# Designing a minibinder for Hsp90, swap by swap

The target is the heat-shock protein Hsp90 from Bacillota.

Target sequence: MAKEEIVNKVKEVMNAPSCYSGLKKVCQAYLDAAGTADEEKAAVLLKKELKEDVNSIDHVIPFFESKEGAAFLGADTARNLAKAAHEAKDKGVKYCICPACTAGGWLLDHASEW

Starting binder, the first template: NRVKRVIKEIFNIFREYRMAVKGIKLSDKEIIKVVEGAEKEAEKVIKKQPKSIQKELKKYLKFMTNFFALALQNQ

The two are predicted to dock like this:
Amino acid sequence: MAKEEIVNKVKEVMNAPSCYSGLKKVCQAYLDAAGTADEEKAAVLLKKELKEDVNSIDHVIPFFESKEGAAFLGADTARNLAKAAHEAKDKGVKYCICPACTAGGWLLDHASEW
Amino acid sequence: NRVKRVIKEIFNIFREYRMAVKGIKLSDKEIIKVVEGAEKEAEKVIKKQPKSIQKELKKYLKFMTNFFALALQNQ
């Protein structure tokens, strides 16, 4: 069922190590509101937060390839992530390859279903 | 300018947390704790700033959270 799949995906977002703490709170609020009169309002807020927090693949690639990215991640890690991001983009992925953005991107792509 | 200076401060907070665990393979639960620690420190810095720039600074914090977790998962 679409609703069960949506709830499971929201849980994937909030439990991902890469999930921003503010997004976790909005995800939890949505889960608490699911099946209640407040669900539609919580869904609007979660969609708004996801649009703000989910990174496009095109936004993250320049960081992985930058001097700041290499200094932060380590040169080898930054190069590997840039390669992985380019490969994902070539396969049609629109969002950052981190777990939170992958699951969050799925929710955004299915926004009409919830 | 102020936004760039604060962004550098946030970057350095994440860098310090990353260096503290450099070369250590972390479980997902340990990664979550380290990331949350860095986020809390960065949020303290953001809260001290004028409200007019806090939204932009929070966008940077969200961005760095994603990369920090990726860095920890791939070390």

Nothing here is measured in a lab: every structure and every outcome is a computed prediction.

## 1. E36Q/K62L

Problem: Binder Glu36, on helix 2, forms a salt bridge with target Lys24. Binder Lys62, on helix 3, lies against target Tyr20 and pairs with Glu49, Glu52 and Asp53. Would E36Q/K62L be a predicted gain or loss for binding?

Solution: Neither one, and the template stays. Gln36 only grazes target Lys24, while Leu62 packs against Tyr20 and Asp53. The lost salt bridges seem to contribute little on balance.

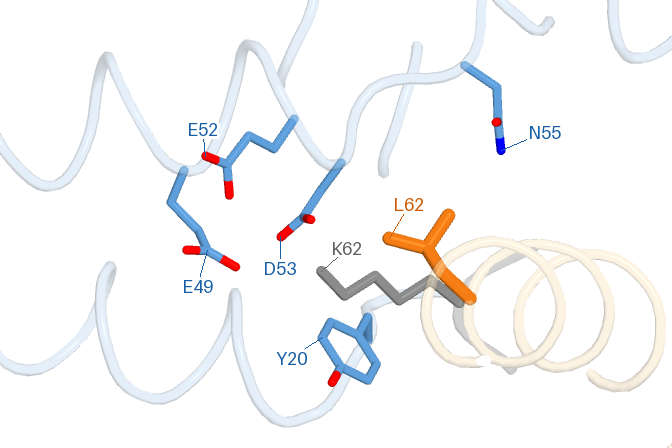
K62L near target Tyr20, Glu49, Glu52 and Asp53, with the old side chain gray, the new one orange and target residues blue. Throughout, dashed lines are the polar contacts of just the one model drawn; the discussion ignores those that don't recur across predictions.

## 2. E39Q/K62Y

Problem: Binder Glu39, on helix 2, touches target Tyr20 and hydrogen-bonds to the backbone and side chain of Ser21. Binder Lys62 faces the target's acidic cluster. Is predicted binding preserved in the E39Q/K62Y variant?

Solution: Yes, essentially, and the template is unchanged. Gln39 keeps target Tyr20 and the Ser21 backbone bond, and Tyr62 rests on Tyr20, Glu52 and Asp53. Glutamine has glutamate's reach, which may let it stand in.

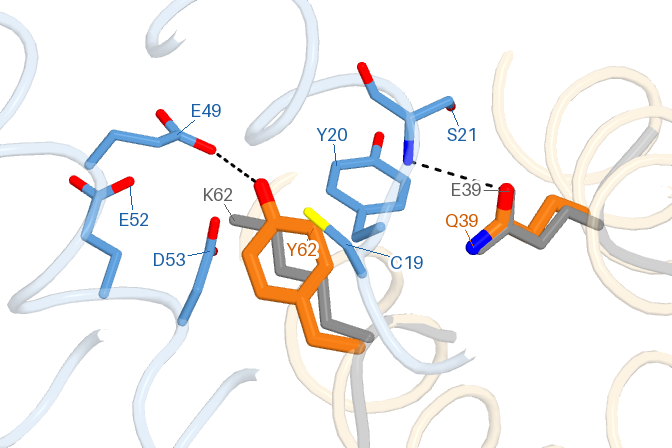
E39Q and K62Y beside target Tyr20, Ser21, Glu52 and Asp53.

## 3. V35A/E36D

Problem: On binder helix 2, Val35 brushes target Pro17 and Glu36 pairs with target Lys24. Is V35A/E36D predicted to be a stronger or weaker binder than the template?

Solution: Neither, so it is set aside. Ala35 has no stable contact, and the shorter acid loses the salt bridge. Binder Asn66 gains hydrogen bonds to target Ser18 and Asn55, and binder Phe67 meets target Phe72, perhaps compensating.

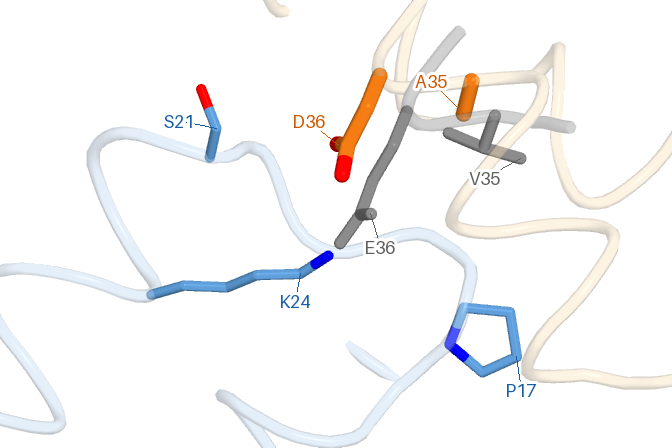
V35A and E36D with target Pro17, Ser21 and Lys24.

## 4. F63N/A69Q

Problem: On helix 3, binder Phe63 contacts the target's Asn55, His59 and its own Phe63, while binder Ala69 sits against target Ser18. Should we expect a gain or a loss in binding from F63N/A69Q?

Solution: Neither one, and the template holds. Asn63 hydrogen-bonds to target Asn55, and Gln69 bonds to Ser18 and reaches Pro17. These polar contacts may offset the lost aromatic packing and binder Lys62's lost bridges to target Glu49 and Glu52.

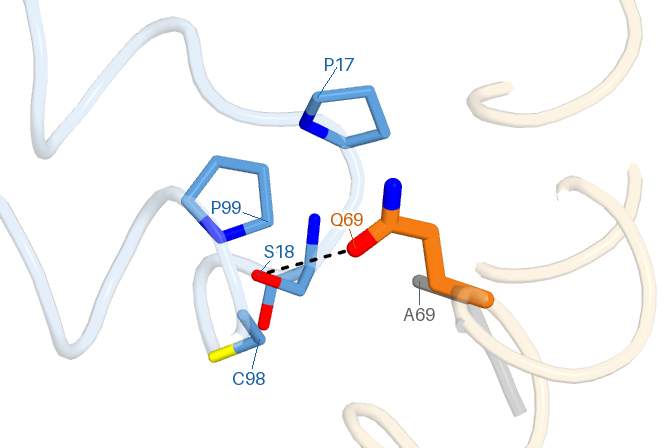
A69Q among target Pro17, Ser18, Cys98 and Pro99.

## 5. L70Y

Problem: Binder Leu70, on helix 3, leans on Cys98 in a target loop. Is modelled binding preserved with L70Y?

Solution: Yes, essentially preserved, and leucine stays. Tyr70 keeps target Cys98 and extends to Leu81, while binder Phe67 picks up target Cys96. The site apparently has room for a ring without rewarding it.

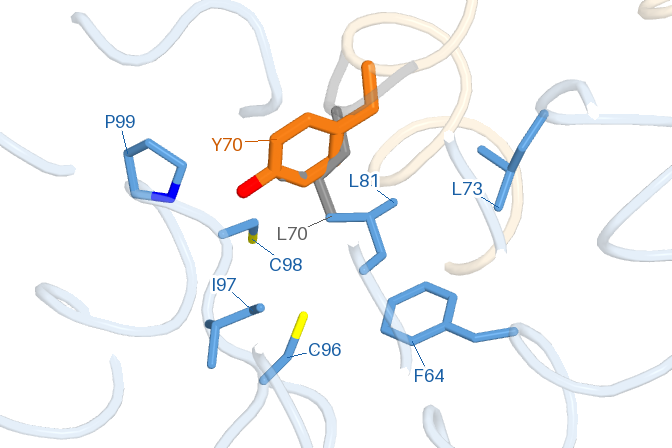
L70Y with target Leu81, Cys96 and Cys98.

## 6. D28V/E36Y

Problem: Binder Asp28, on helix 2, makes only glancing contact with target Pro17, and binder Glu36 bridges to target Lys24. Is D28V/E36Y computed to bind more strongly or more weakly?

Solution: It is about on par, and is not kept. Val28 remains marginal, and Tyr36 settles against target Ser21. Once more the Lys24 salt bridge looks dispensable.

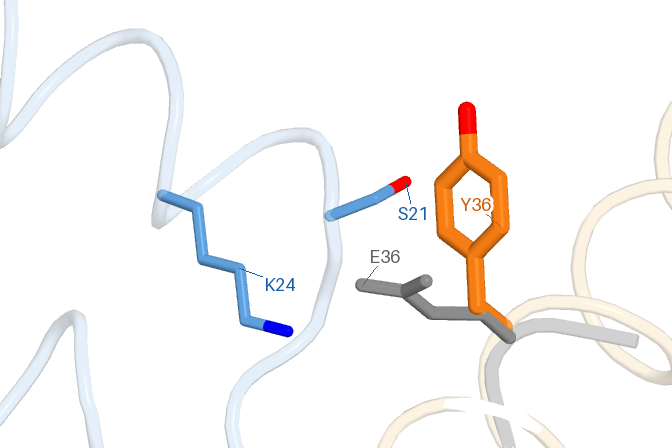
E36Y next to target Ser21 and Lys24.

## 7. K62Q/N66S

Problem: Binder Lys62 spans target Tyr20 and the acidic cluster. A helical turn along, binder Asn66 touches target Cys98. Would K62Q/N66S be a gain or a loss for predicted binding?

Solution: Neither one, so the template stands. Gln62 keeps the packing and hydrogen-bonds to target Asn55 and the Asp53 backbone, while little Ser66 hardly reaches the target. The two swaps may cancel, or each may matter little.

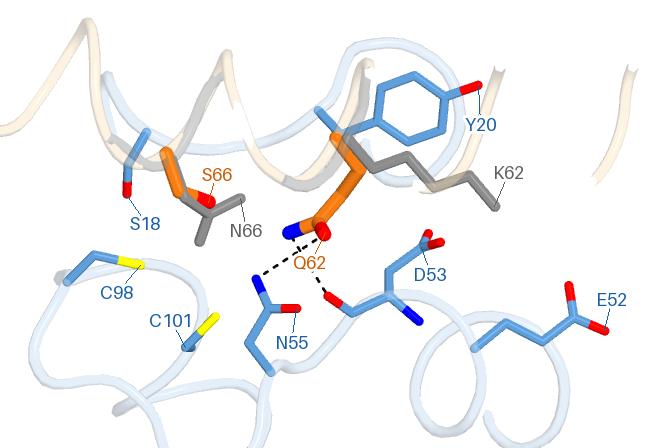
K62Q and N66S with target Tyr20, Asp53, Asn55 and Cys98.

## 8. N66Q

Problem: Binder Asn66, against target Cys98, grows by one methylene. Is binding expected to be preserved in the N66Q variant?

Solution: Yes, at about the same level, and asparagine stays. Gln66 retains Cys98 and bonds to target Asn55 and the Asp53 backbone. New hydrogen bonds often just replace bonds to water, which may be why these bring no clear benefit.

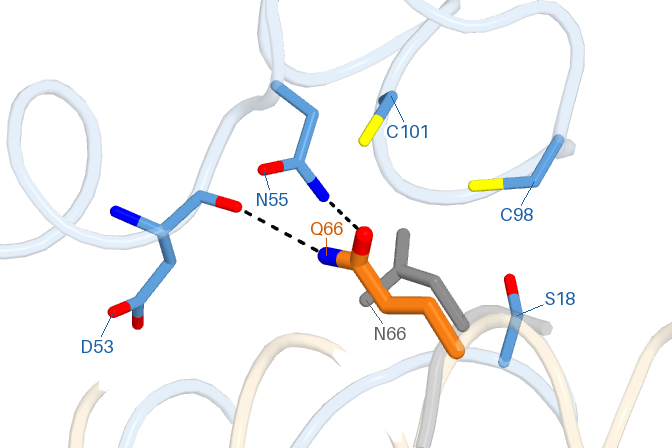
N66Q near target Asp53, Asn55 and Cys98.

## 9. R15L/F63L

Problem: Binder Arg15, on helix 1, skims target Phe72. Binder Phe63 lies on target Asn55, His59 and Phe63. Is R15L/F63L a stronger or weaker predicted binder than the template?

Solution: Stronger, and it becomes the template. Leu15 packs against target Phe72, while Leu63 keeps only Asn55. Binder Phe11, Met64 and Phe67 gain target Glu68, Phe63 and Phe72 respectively, although binder Leu61 and Lys62 lose contacts. Better nonpolar cover for Phe72 is a plausible reason, but neither swap is tested alone.

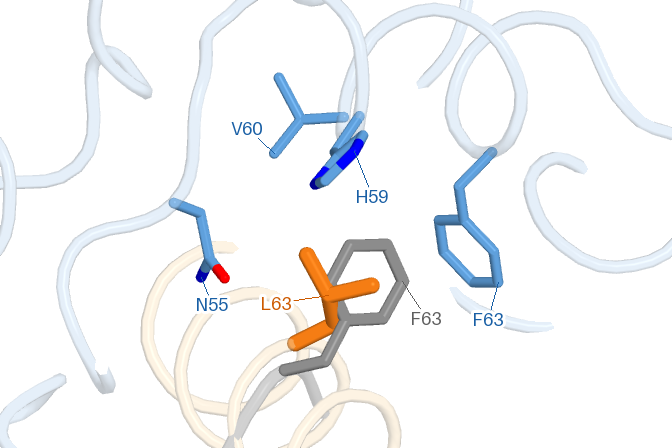
F63L facing target Asn55, His59, Val60 and Phe63.

## 10. F14Y/E43D

Problem: Binder Phe14, on helix 1, meets target Phe72, and binder Glu43, on helix 2, lightly touches target Tyr20 and Ser21. Would F14Y/E43D be a modelled gain or loss for binding?

Solution: Neither one, and neither swap is kept. Tyr14 still meets Phe72, and Asp43 has no lasting contact. The ring presumably does the same job with or without a hydroxyl.

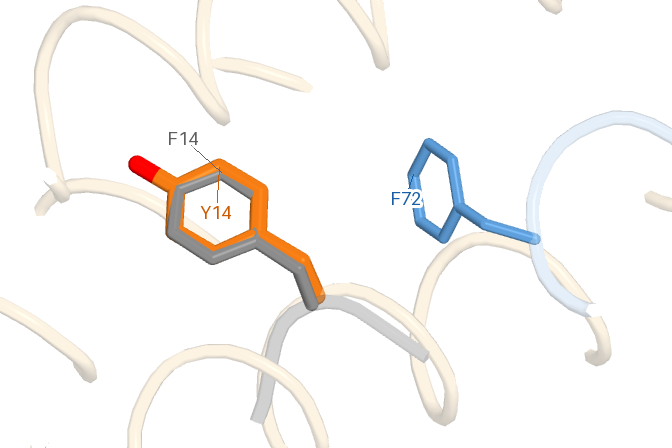
F14Y beside target Phe72.

## 11. E39N

Problem: Binder Glu39 holds a target loop by resting on Tyr20 and hydrogen-bonding to Ser21. Is predicted binding preserved with E39N?

Solution: No, it is reduced, and glutamate stays. Asn39 makes no dependable contact. Since glutamine keeps the backbone bond and is tolerated in variant 2, length probably matters more here than charge.

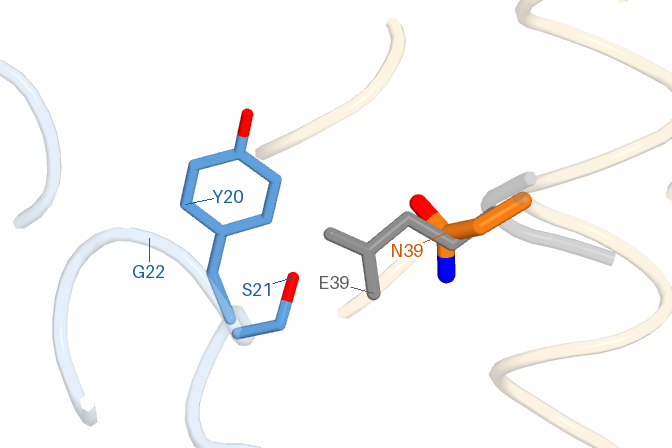
E39N with target Tyr20, Ser21 and Gly22.

## 12. M19W/A71D

Problem: Binder Met19, on helix 1, grazes target Ala71. The binder's own Ala71, on helix 3, just reaches target Phe72 and Leu73. Is M19W/A71D expected to be a stronger or weaker binder?

Solution: Far weaker, and it is dropped. The variant cannot be placed reliably on the target, so there are no contacts to explain the result. A charge beside nonpolar residues could be costly, and so could tryptophan's bulk.

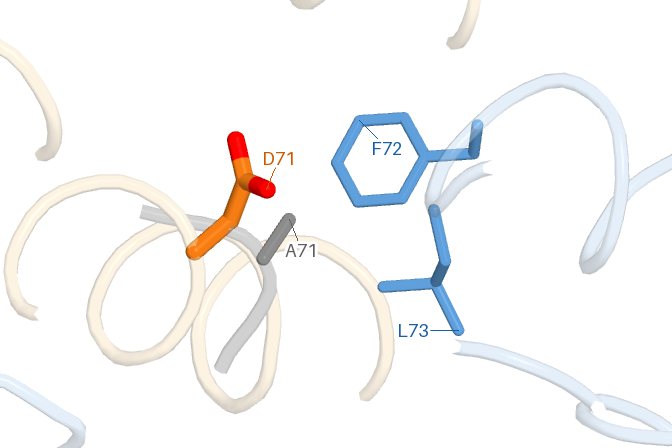
A71D with target Phe72 and Leu73.

## 13. F68W/Q73V

Problem: On binder helix 3, Phe68 presses on target Phe72, and Gln73 brushes target Pro17 and Pro99. Would F68W/Q73V be a gain or a loss for computed binding?

Solution: A loss, so the template remains. Trp68 still meets Phe72, but Val73 finds no steady partner. Binder Leu70 gains target Leu81, while binder Asp28, Ile31 and Ile32 all let go of target Pro17. Either swap might be shifting helix 2 off that loop.

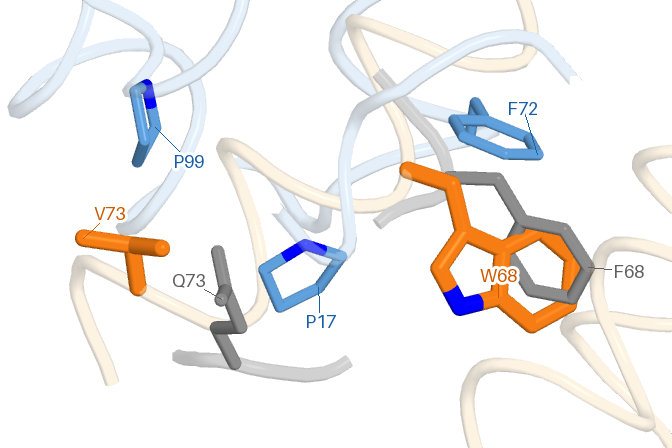
F68W and Q73V with target Pro17, Phe72 and Pro99.

## 14. R18A/N66W

Problem: Binder Arg18, on helix 1, lies along target Phe72 and hydrogen-bonds to its backbone. Binder Asn66 touches target Cys98. Is predicted binding preserved in the R18A/N66W variant?

Solution: No, it is greatly reduced, and the variant is discarded. No trustworthy arrangement of the complex emerges, so any cause is conjecture. Alanine cannot make arginine's bond, and tryptophan may overfill a site that accepts serine and glutamine.

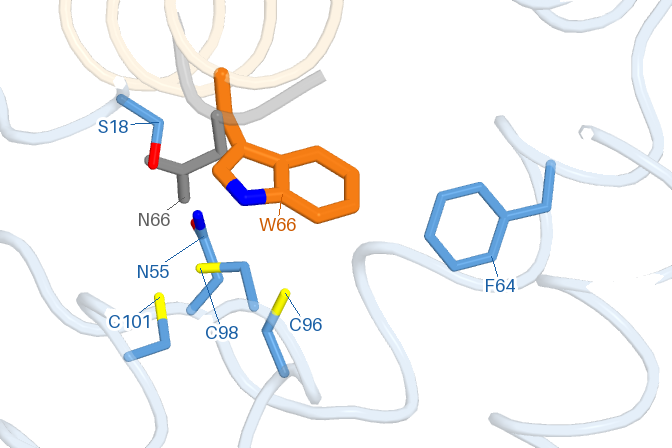
N66W amid target Ser18, Asn55, Cys98 and Cys101.

## 15. F11Y/F67I

Problem: Binder Phe11, on helix 1, contacts target Phe63, Glu68 and Phe72. Binder Phe67, on helix 3, sits among target Val60, Phe63, Phe64 and Phe72. Is F11Y/F67I predicted to be a stronger or weaker binder?

Solution: Far stronger, and it is the new template. Tyr11 keeps the ring's contacts and adds a hydrogen bond to the target's Glu68 backbone. Ile67 keeps the phenylalanines and trades Val60 for Leu73. Binder Leu63 moves from target Asn55 to Val60, and binder Asn66 bonds to target Ser18 and Asn55. The added bonds, a closer fit or both may be responsible, and the swaps cannot be credited separately.

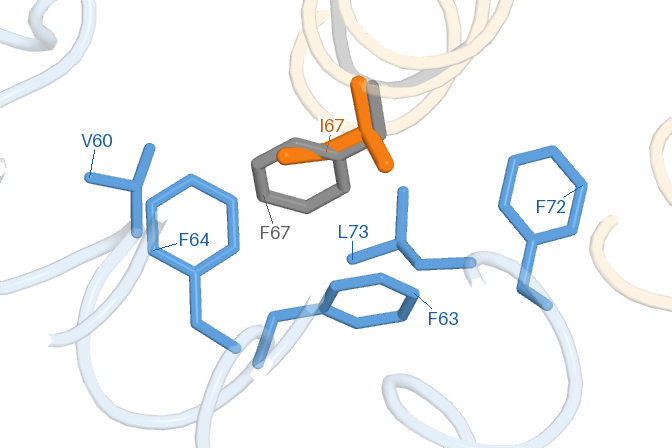
F67I among target Val60, Phe63, Phe64, Phe72 and Leu73.

## 16. I32E/F68Y

Problem: Binder Ile32, on helix 2, covers target Pro17, and binder Phe68 flanks target Phe72. Would I32E/F68Y be a predicted gain or loss for binding?

Solution: A loss, and the template is retained. Glu32 leaves Pro17 for a salt bridge with target Lys24, binder Ala69 also loses Pro17, and Tyr68 stays on Phe72. The ion pair may be a poor exchange for nonpolar packing, or the hydroxyl may be unwelcome at position 68.

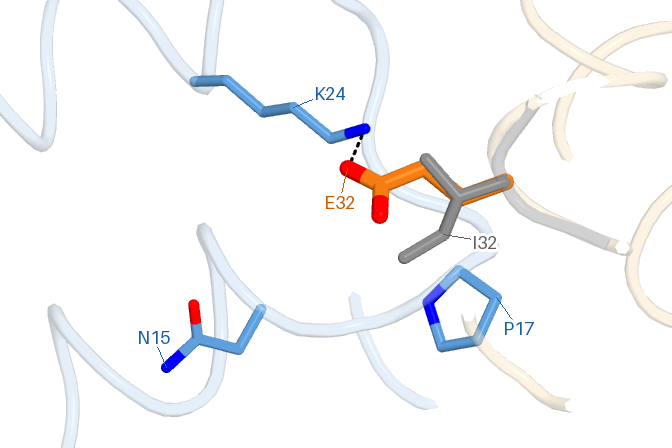
I32E near target Asn15, Pro17 and Lys24.

## 17. I32Y

Problem: Binder Ile32, on target Pro17, now changes alone. Is modelled binding preserved with I32Y?

Solution: Yes, essentially, and isoleucine stays. Tyr32 touches both Pro17 and target Lys24, while binder Glu36 loses its salt bridge and binder Ala69 loses Pro17. Set beside variant 16, this suggests that position 32 can vary provided it still covers the proline.

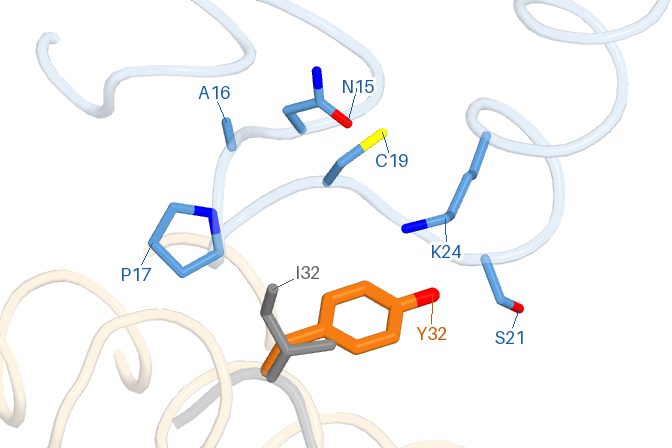
I32Y with target Pro17 and Lys24.

## 18. K62T

Problem: In this template, binder Lys62 packs against target Tyr20 and Asp53 and forms a salt bridge with the latter. Is K62T expected to be a stronger or weaker binder?

Solution: Stronger, and it is carried forward. Thr62 keeps the packing, binder Lys58 and Leu61 reach target Tyr20, and Lys58 pairs with target Glu49. A compact side chain may let these neighbours approach. The larger leucine, tyrosine and glutamine bring no gain, though they come with other swaps on an earlier template.

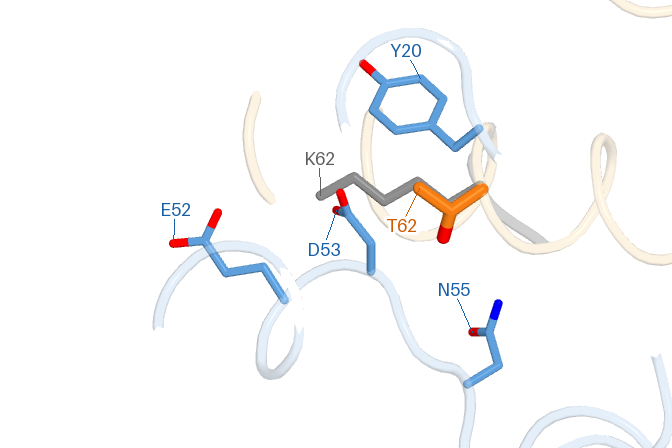
K62T beside target Tyr20, Glu52, Asp53 and Asn55.

## 19. I67M/Q73M

Problem: Binder Ile67 contacts target Phe63, Phe64, Phe72 and Leu73, while binder Gln73 only skims target Pro17 and Pro99. Would I67M/Q73M be a gain or a loss for predicted binding?

Solution: A gain, and both swaps are kept. Met67 exchanges target Leu73 for Val60, Met73 settles on both prolines, and binder Leu70 gains target Phe64. Flexible nonpolar chains may mould well to these surfaces, though each swap's share is unknown.

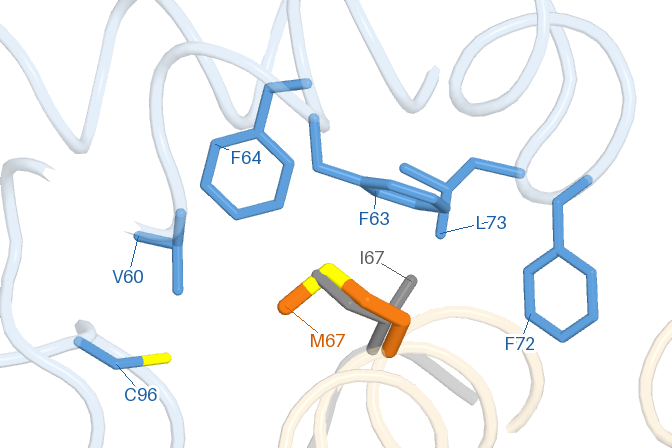
I67M with target Val60, Phe63, Phe64, Phe72 and Leu73.

## What the predictions favor

The best design is variant 19. It differs from the start by F11Y/R15L/K62T/F63L/F67M/Q73M and is predicted to bind far better, with a confidently modelled interface.

Final sequence: NRVKRVIKEIYNIFLEYRMAVKGIKLSDKEIIKVVEGAEKEAEKVIKKQPKSIQKELKKYLTLMTNMFALALMNQ

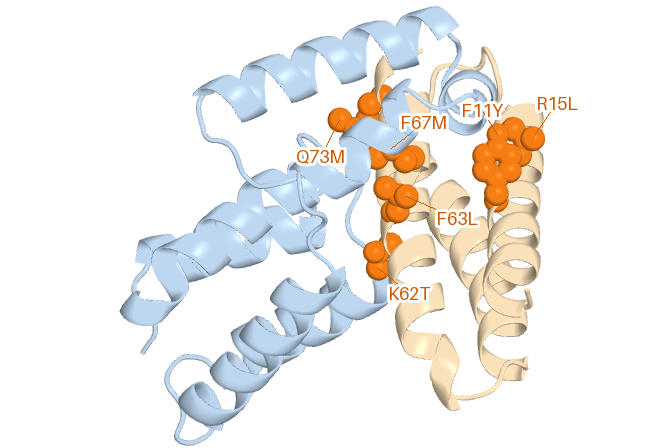
The final complex, with the target pale blue, the binder pale orange and side chains that differ from the start as orange spheres.

The predictions favor a nonpolar enclosure for target Phe72 and the neighbouring Val60, Phe63 and Phe64. The binder supplies it with rings at 11, 14 and 68, leucines at 15, 63 and 70, and methionines at 64 and 67. Binder Tyr11 and Arg18 add hydrogen bonds to the target's backbone.

Along the target loop from Pro17 to Tyr20 and the adjoining Ser21, they favor a binder residue at 32 that covers the proline, a long hydrogen-bonding side chain at 39, and a compact threonine at 62, with binder Lys58 meeting the acidic cluster. A modest polar residue suits binder position 66, and methionine at 73 spans target Pro17 and Pro99. The salt bridges from binder positions 36 and 62 appear optional.

The clearest thing to avoid is shortening binder position 39 to asparagine. The other warnings come in pairs: M19W/A71D and R18A/N66W carry large predicted losses, and F68W/Q73V and I32E/F68Y smaller ones. Together they suggest caution with tryptophan at the interface, acidic residues beside target Phe72, removal of binder Arg18, and swaps that uncover target Pro17.